Client: The target is the adenine deaminase C-terminal domain-containing protein from Peribacillus.

Target sequence: MISEVDFQIPLNNRKANIIEINANSLVTRHLTDEVKIDKNGAFETSIDRNLLKLAVIERHHMTHNIGLGIVKGLGLTSRAIATTVSHDSHNLINAGANDADMLAAAEVISAIQGGVVIISHGKILAALELPLAG

Starting minibinder: MSKKMKKDIRELLKVAFPKKTIKKLRKNKKKLAEVIETAFPDNMEGLKKLNDPKKVAKLQKKYKDDPAYNGALTLVALFFAYRLFKDEN

The two are predicted to dock like this:
Amino acid sequence: MISEVDFQIPLNNRKANIIEINANSLVTRHLTDEVKIDKNGAFETSIDRNLLKLAVIERHHMTHNIGLGIVKGLGLTSRAIATTVSHDSHNLINAGANDADMLAAAEVISAIQGGVVIISHGKILAALELPLAG
Amino acid sequence: MSKKMKKDIRELLKVAFPKKTIKKLRKNKKKLAEVIETAFPDNMEGLKKLNDPKKVAKLQKKYKDDPAYNGALTLVALFFAYRLFKDEN
């Protein structure tokens, strides 16, 4: 159902809106900055700039809508996190350093029916199971 | 951690999560610590300060339909839940 292509973030130019997490504030800044793009014009993750992909996957309708964004300041390297622990329990929050680990994290969190999972190189590094039926 | 910071974190968690979710996270604080420390081994250095929870609540309301903002807020809130629960013992 979800595949790696679903994590592509097309950009019309090299400028992107970024949600910055920084030392002096919670998630409070929207930035516009130039970013790397691949040969297809899609955002390319920049570990050295701490620019990662974030996905919110809606699960309460027959269509699985995916909202994509760029976040600065998470500090994930070579791993991805997925969680259903959010204000809206119908959403899966997914962030990571690469698309393959983001996909794997989303698949694992769905299989355990909720919680928090950390994936690196396709392997589960840690998991907290919090099933929705609780 | 100061009493003021603990109070501010508690208010952040109320903004970010339902009350029952906060209770479940607290009951599972050891496993929460394992996943957060695994995800962020450098302790998410950018989040050493916590802003006024009332400002966070206003921003969440303003950006309620922005998936990137809401997702980022969720991850930040999980980190601070870990910090709060670790300190409570």
């Amino acid at each position: 159902m979800i595949s790696e292509v679903d994590f592509q973030i097309p950009l019309n130019n090299r400028k992107a809106n970024i949600i910055e997490i920084n030392a002096n504030s919670l998630v409070t800044r929207h930035l516009t900055d130039e970013v790397k793009i691949d040969k297809n014009g899609a955002f390319e993750t920049s570990i050295d700039r701490n620019l990662l992909k974030l996905a919110v996957i809606e699960r309460h309708h027959m269509t699985h809508n995916i909202g994509l964004g760029i976040v600065k300041g998470l500090g994930l390297t070579s791993r991805a996190i997925a969680t259903t622990v959010s204000h809206d329990s119908h959403n899966l929050i997914n962030a990571g350093a690469n698309d393959a680990d983001m996909l794997a994290a989303a698949e694992v969190i769905s299989a355990i029916q909720g919680g928090v999972v950390i994936i690196s190189h396709g392997k589960i590094l840690a998991a907290l199971e919090l099933p929705l039926a609780g | 951690m100061s009493k003021k910071m603990k109070k501010d974190i508690r208010e952040l968690l109320k903004v970010a999560f339902p009350k029952k979710t906060i209770k479940k996270l607290r009951k599972n604080k050891k496993k929460l610590a394992e996943v957060i420390e695994t995800a962020f081994p450098d302790n998410m250095e950018g989040l050493k300060k916590l802003n006024d929870p009332k400002k966070v609540a206003k921003l969440q309301k303003k950006y309620k339909d922005d998936p990137a903002y809401n997702g980022a807020l969720t991850l930040v809130a999980l980190f601070f839940a870990y910090r709060l629960f670790k300190d409570e013992n």

Consultant: Every structure and binding effect discussed here is a computed prediction, not a measurement.

Client: The first mutant is T21I, in the binder's helix 2, where T21 only grazes target V85. Does T21I sacrifice binding strength?

Consultant: No, predicted strength is preserved. Isoleucine rests against target L132, but that hydrophobic contact apparently adds little. The starting design remains the current lead.

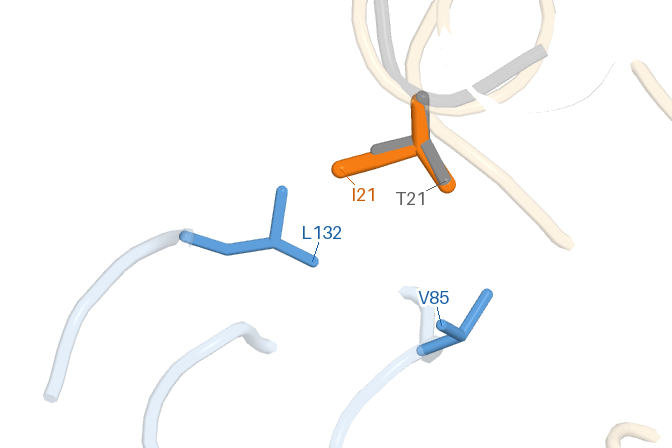
T21I near target V85 and L132, with the old side chain gray, the new one orange and target residues blue. Dashes in these pictures mark polar contacts in a single prediction; the text follows the consensus of the predictions, so the two can differ.

Client: Binder L32, in helix 3, lies against target L128. Could L32N weaken the interaction?

Consultant: Yes, it is predicted to weaken it greatly. Asparagine still reaches target L128, but a polar amide is probably a poor partner for leucine, and it may also unsettle the binder's helix.

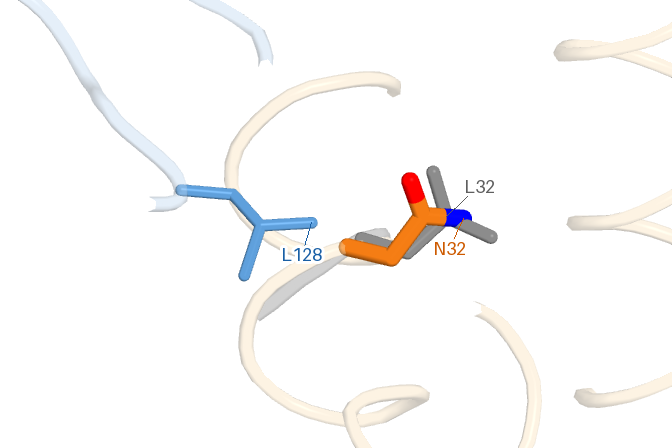
L32N beside target L128.

Client: In the binder's loops, P18 skims target S86 and H87, and L50 meets target L26. Binder L75, in helix 6, sits among target L74, I81 and I93. True or false: P18I+L50M+L75A would outperform the current lead.

Consultant: False, it is expected to underperform badly. No reliable pose emerges, so its contacts are unknown. Removing most of binder L75 from a hydrophobic patch is a plausible cause, though the mutations cannot be separated.

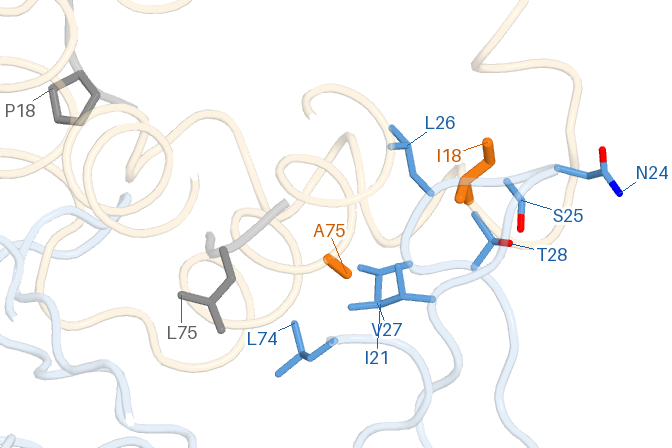
L75A and P18I laid onto the earlier design's pose, with target residues including I21, L26 and L74.

Client: Binder T74, in helix 6, contacts target S86 and I93. Tag T74L as better, worse or tie.

Consultant: Worse, by prediction. Leucine keeps both partners, but nearby contacts rearrange, and binder A16 loses its backbone hydrogen bond with target H87. The larger side chain may crowd this target loop.

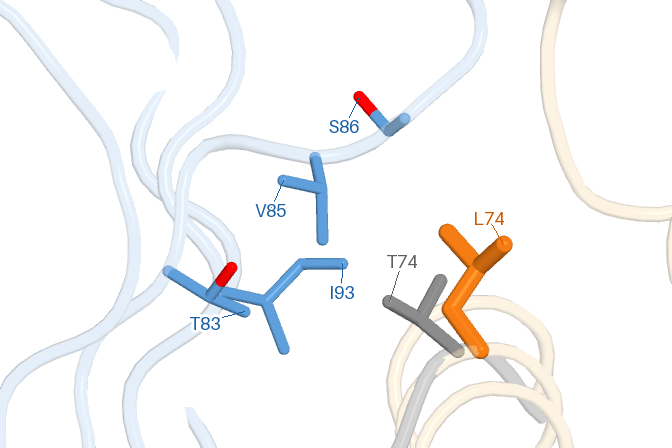
T74L with target T83, V85, S86 and I93.

Client: Binder K24, in helix 2, brushes target L130, P131 and L132. In which direction does K24M push binding?

Consultant: Nowhere; predicted binding stays put. Methionine settles against target L130 and L132, a reasonable hydrophobic match, but perhaps too exposed to matter.

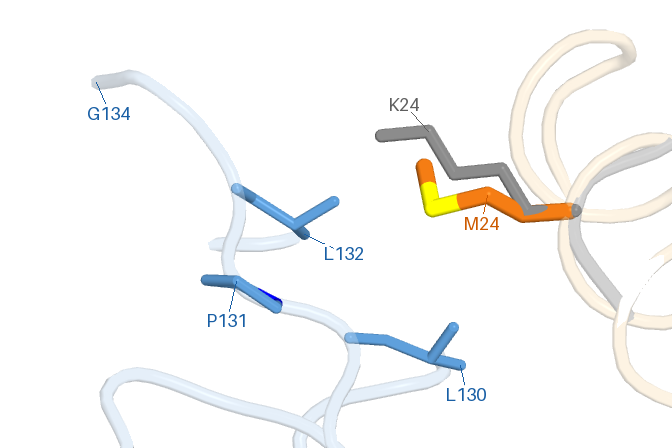
K24M with target L130, P131, L132 and G134.

Client: Binder L47, in helix 4, leans on target I21. Does L47T sacrifice binding strength?

Consultant: Yes, modelled strength drops. Threonine loses target I21 and hardly reaches target N24. It is probably too short and polar to cover that hydrophobic strand residue.

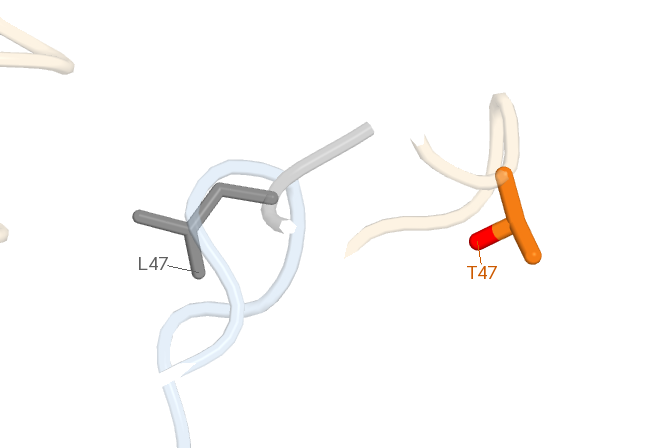
L47T, with the old binder laid onto the new pose and no target residue near enough to draw.

Client: Binder L25, in helix 2, touches target V85. Could L25V weaken the interaction?

Consultant: Unlikely; it is expected to stay similar. Valine keeps the contact with target V85, so a smaller hydrophobic side chain seems sufficient.

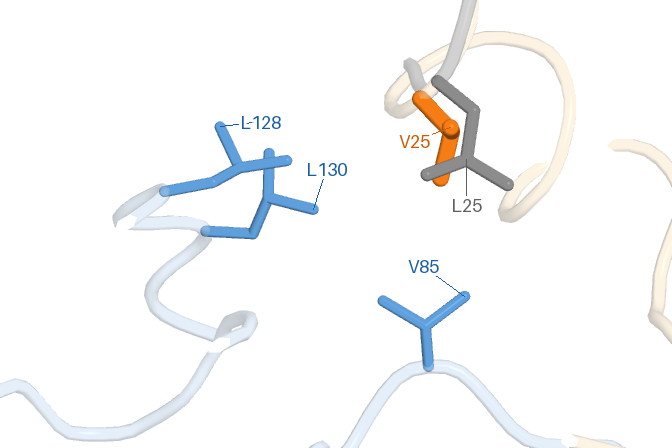
L25V with target V85, L128 and L130.

Client: Binder loop residue F17 contacts target V85 and S86, and binder V56, in helix 5, meets target L26. Binder Y69, in helix 6, lies on target V27 and hydrogen-bonds to its backbone. True or false: F17M+V56I+Y69K would outperform the current lead.

Consultant: True, it is predicted to bind better and becomes the current lead. Methionine keeps target V85, and isoleucine meets target N24. Lysine runs along target I19 and L26 and hydrogen-bonds to target T28, which plausibly suits its long hydrocarbon stem and polar tip. Binder T21 also gains a hydrogen bond to the backbone of target A133. No single mutation can take the credit.

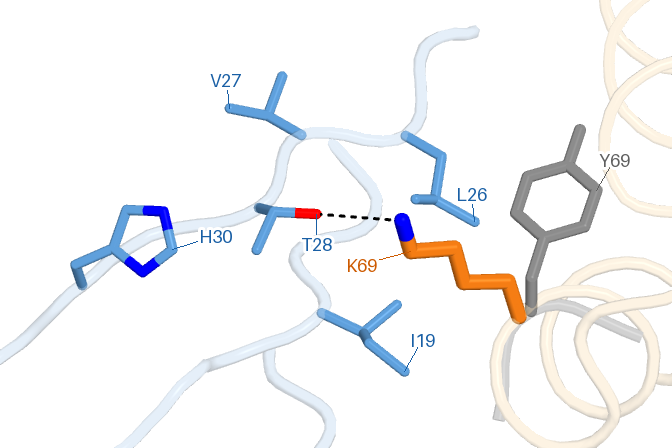
Y69K with target I19, L26, V27, T28 and H30.

Client: Binder K24 now rests on target L130, binder F40 in helix 3 on target L74 and L76, and binder L78 in helix 6 on target V116. Tag K24M+F40T+L78F as better, worse or tie.

Consultant: Worse, in the prediction. Methionine keeps target L130 and phenylalanine adds target V85, but threonine scarcely reaches target L74, G75 and L76. K24M was neutral earlier, so uncovering those leucines is a likely cause, although L78F may contribute.

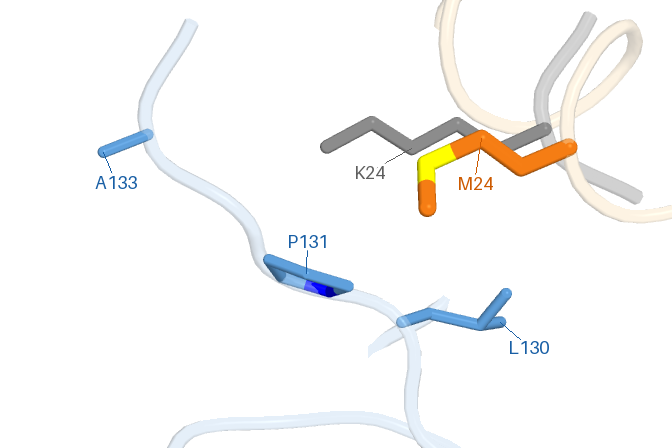
K24M with target L130, P131 and A133.

Client: Binder P41, in the loop after helix 3, sits against target R79. In which direction does P41I push binding?

Consultant: Upward, as modelled, and P41I joins the current lead. Isoleucine itself only grazes target R79. However, binder D42 now contacts and hydrogen-bonds to target T77, and binder E34 meets target A126. Replacing the rigid proline may let the loop place its neighbors better.

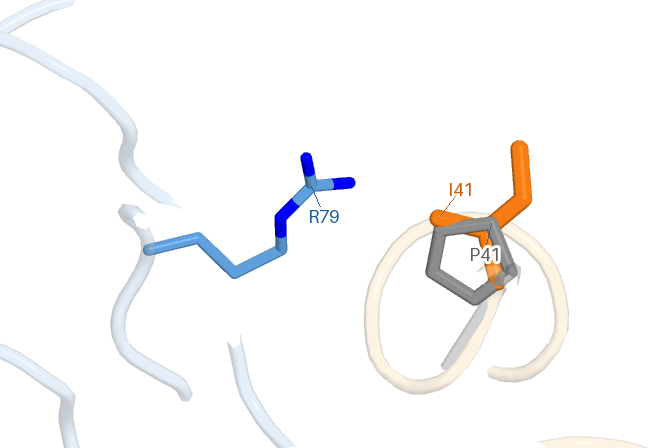
P41I beside target R79.

Client: Binder A72, in helix 6, touches target V71. Does A72I sacrifice binding strength?

Consultant: No, computed strength holds, and the current lead stays. Isoleucine reaches target I19, I21, L54 and V71, but binder N51 and D52 lose their backbone hydrogen bonds to target N24. The gain and loss may cancel.

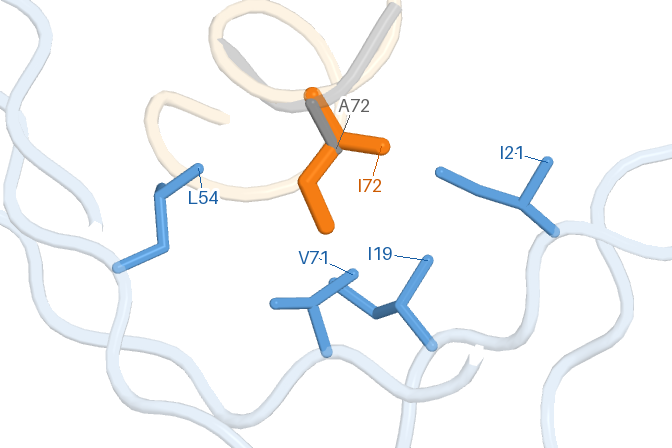
A72I with target I19, I21, L54 and V71.

Client: Binder loop residue D52 contacts target N24 and hydrogen-bonds to it through the backbone. Binder A72 meets target V71, and binder L78 meets target V85 and V116. Could D52K+A72V+L78M weaken the interaction?

Consultant: Unlikely; predicted binding stays similar. Valine adds target I19, I21 and L54, and methionine adds target T83. Lysine merely skims target L26, and the loop's hydrogen bonds to target N24 disappear. Again, extra packing seems to be offset by lost polar contacts.

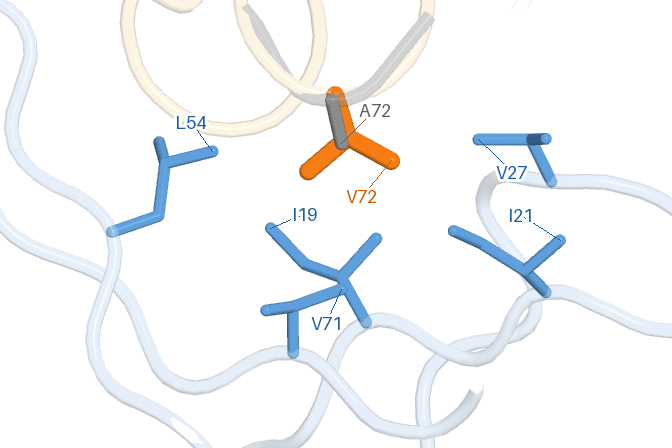
A72V with target I19, I21, V27, L54 and V71.

Client: Binder K20, in helix 2, brushes target G134, and binder D42 hydrogen-bonds to target T77. Binder P67, in helix 6, rests on target V56. True or false: K20Y+D42Y+P67M would outperform the current lead.

Consultant: False, it is predicted to fall far behind. Neither tyrosine finds a lasting contact, methionine hardly reaches target V56 and G67, and the binder shifts. Binder K24 and N43 also lose hydrogen bonds to the target backbone. Losing the aspartate's bond or the proline's rigidity could be responsible, but neither is isolated.

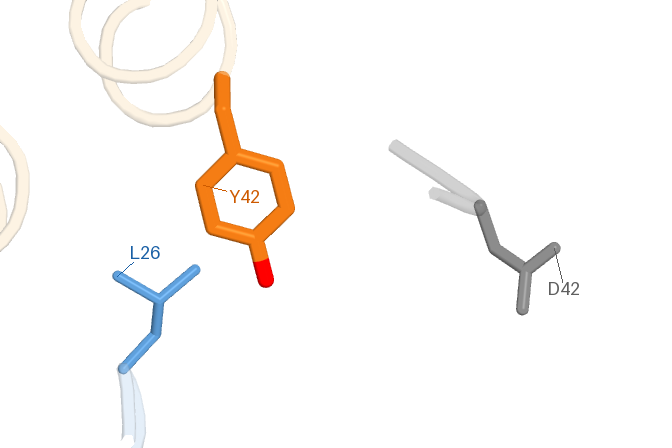
D42Y, with the old binder laid onto the new pose and target L26 drawn.

Client: Binder V35, in helix 3, lies against target V116, A126 and A127. Tag V35I as better, worse or tie.

Consultant: A predicted tie. Isoleucine adds target I118 and L128, while binder T38 and L32 lose their respective contacts with those residues. The backbone hydrogen bond from binder T38 to target R79 also goes. The extra bulk seems mostly to displace neighbors.

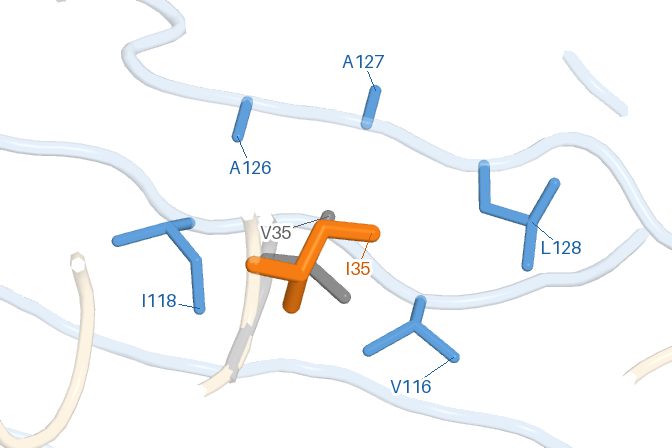
V35I with target V116, I118, A126, A127 and L128.

Client: Binder V76, in helix 6, presses on target I21. In which direction does V76S push binding?

Consultant: Sharply downward, by prediction. Serine loses target I21 and only brushes target S25, and binder N43 loses its hydrogen bond to the backbone of target G73. Together with L47T, this suggests that target I21 needs hydrophobic cover.

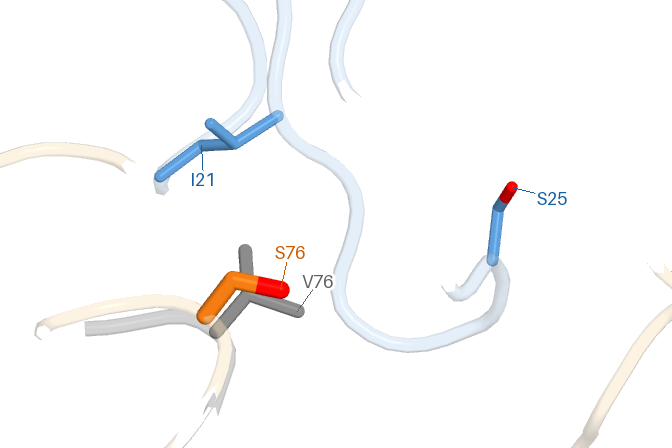
V76S with target I21 and S25.

Client: Binder A39, in helix 3, contacts target I118. Does A39G sacrifice binding strength?

Consultant: No, strength is expected to be preserved. Glycine makes only glancing contact with target L76, R79 and I118, but binder F40 gains target I81, which may make up for the missing methyl group.

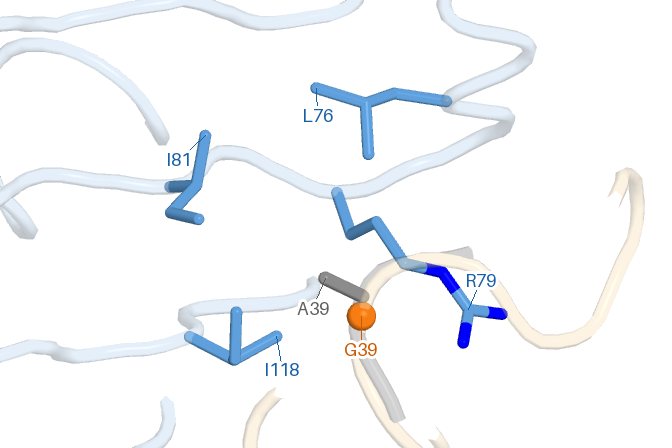
A39G with target L76, R79, I81 and I118.

Client: Binder K14, in helix 1, makes a backbone hydrogen bond to target H87, which binder P18 also contacts. Binder K55, in helix 5, lies on target N24. Could K14R+P18E+K55Y weaken the interaction?

Consultant: Yes, the modelled interaction is much weaker. Glutamate stays on target H87, but arginine and tyrosine find no stable partner. The binder moves, losing hydrogen bonds to target N24 and L74. Disturbing both loop contacts together may explain it, though each mutation's share is unknown.

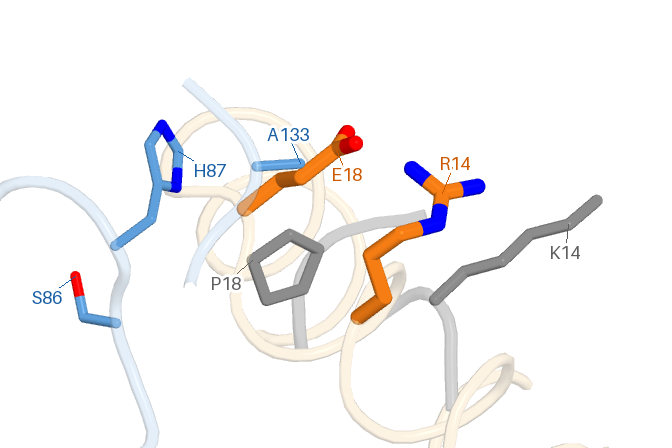
P18E and K14R with target S86, H87 and A133.

Client: Binder L73, in helix 6, sits against target L26. True or false: L73R would outperform the current lead.

Consultant: False, it is expected to underperform. Arginine holds no consistent target contact, and binder N51 and D52 lose hydrogen bonds to target N24. A charged group probably suits this leucine surface poorly.

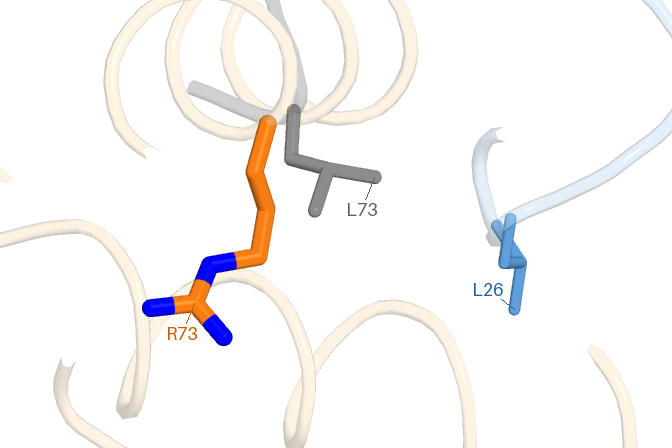
L73R beside target L26.

Client: In the binder's helix 3, K31 touches target A127 and L128, and V35 touches target V116, A126 and A127. Binder K69 lies along target I19 and L26 and hydrogen-bonds to target T28. Tag K31M+V35W+K69Y as better, worse or tie.

Consultant: Worse, by a wide predicted margin. Methionine keeps only target L128. Tryptophan reaches target I81, V116, V117 and I118, with a hydrogen bond to the backbone of target V117, but leaves target A126 and A127. Tyrosine meets target I19 and V27, trading the bond to target T28 for one to the backbone of target V27. The binder is displaced, perhaps by tryptophan's bulk, though the other mutations may contribute.

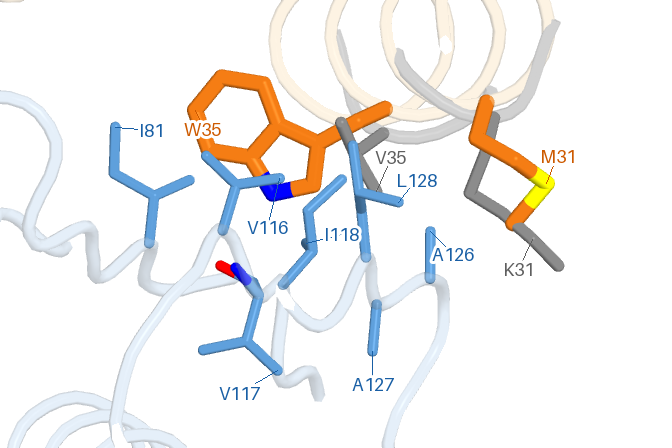
V35W and K31M with target I81, V116, V117, I118, A126, A127 and L128.

Client: Which design is best overall?

Consultant: The one carrying F17M+P41I+V56I+Y69K. It is predicted to bind far better than the starting design, with a confidently modelled interface.

Final sequence: MSKKMKKDIRELLKVAMPKKTIKKLRKNKKKLAEVIETAFIDNMEGLKKLNDPKKIAKLQKKYKDDPAKNGALTLVALFFAYRLFKDEN

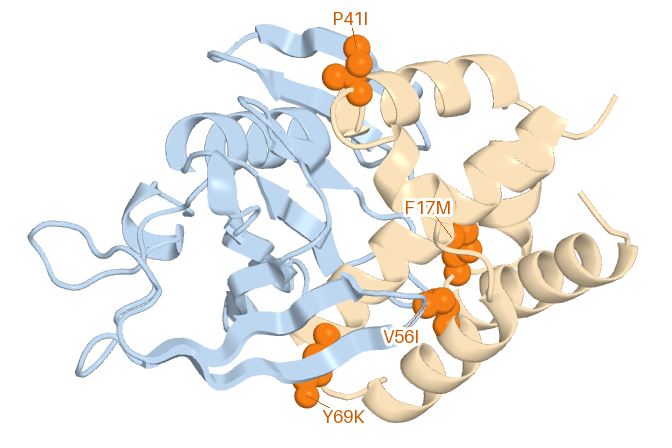
The final complex, with the target pale blue, the binder pale orange and side chains that differ from the start as orange spheres.

Client: What does this target want from a binder?

Consultant: The predictions favor hydrophobic side chains of moderate size over the target's strands. Single mutations give the clearest cases: binder L32 on target L128, binder V76 on target I21, binder L73 on target L26, and binder L47, which covers target I21 in the starting design. Binder F40 on target L74 and L76, and binder L75 on target I81 and I93, also look important, though that evidence comes from combined mutations.

Around that core, they favor hydrogen bonds to the target's loops: the backbone of binder residues 14 to 16 with target H87, binder D42 with target T77, binder N43 with target G73 and L74, and binder N51 and D52 with target N24. On the binder, isoleucine is preferred to proline at 41, and threonine to leucine at 74, while M17, I56 and K69 are favored as a set. Valine or isoleucine serves at binder position 35.

The predictions argue against polar or charged residues at the hydrophobic anchors and, less certainly, against tryptophan at binder position 35. Extra hydrophobic contact at binder positions 21, 24 or 72 brings no computed gain, so judge any added packing alongside the contacts and hydrogen bonds it may cost nearby.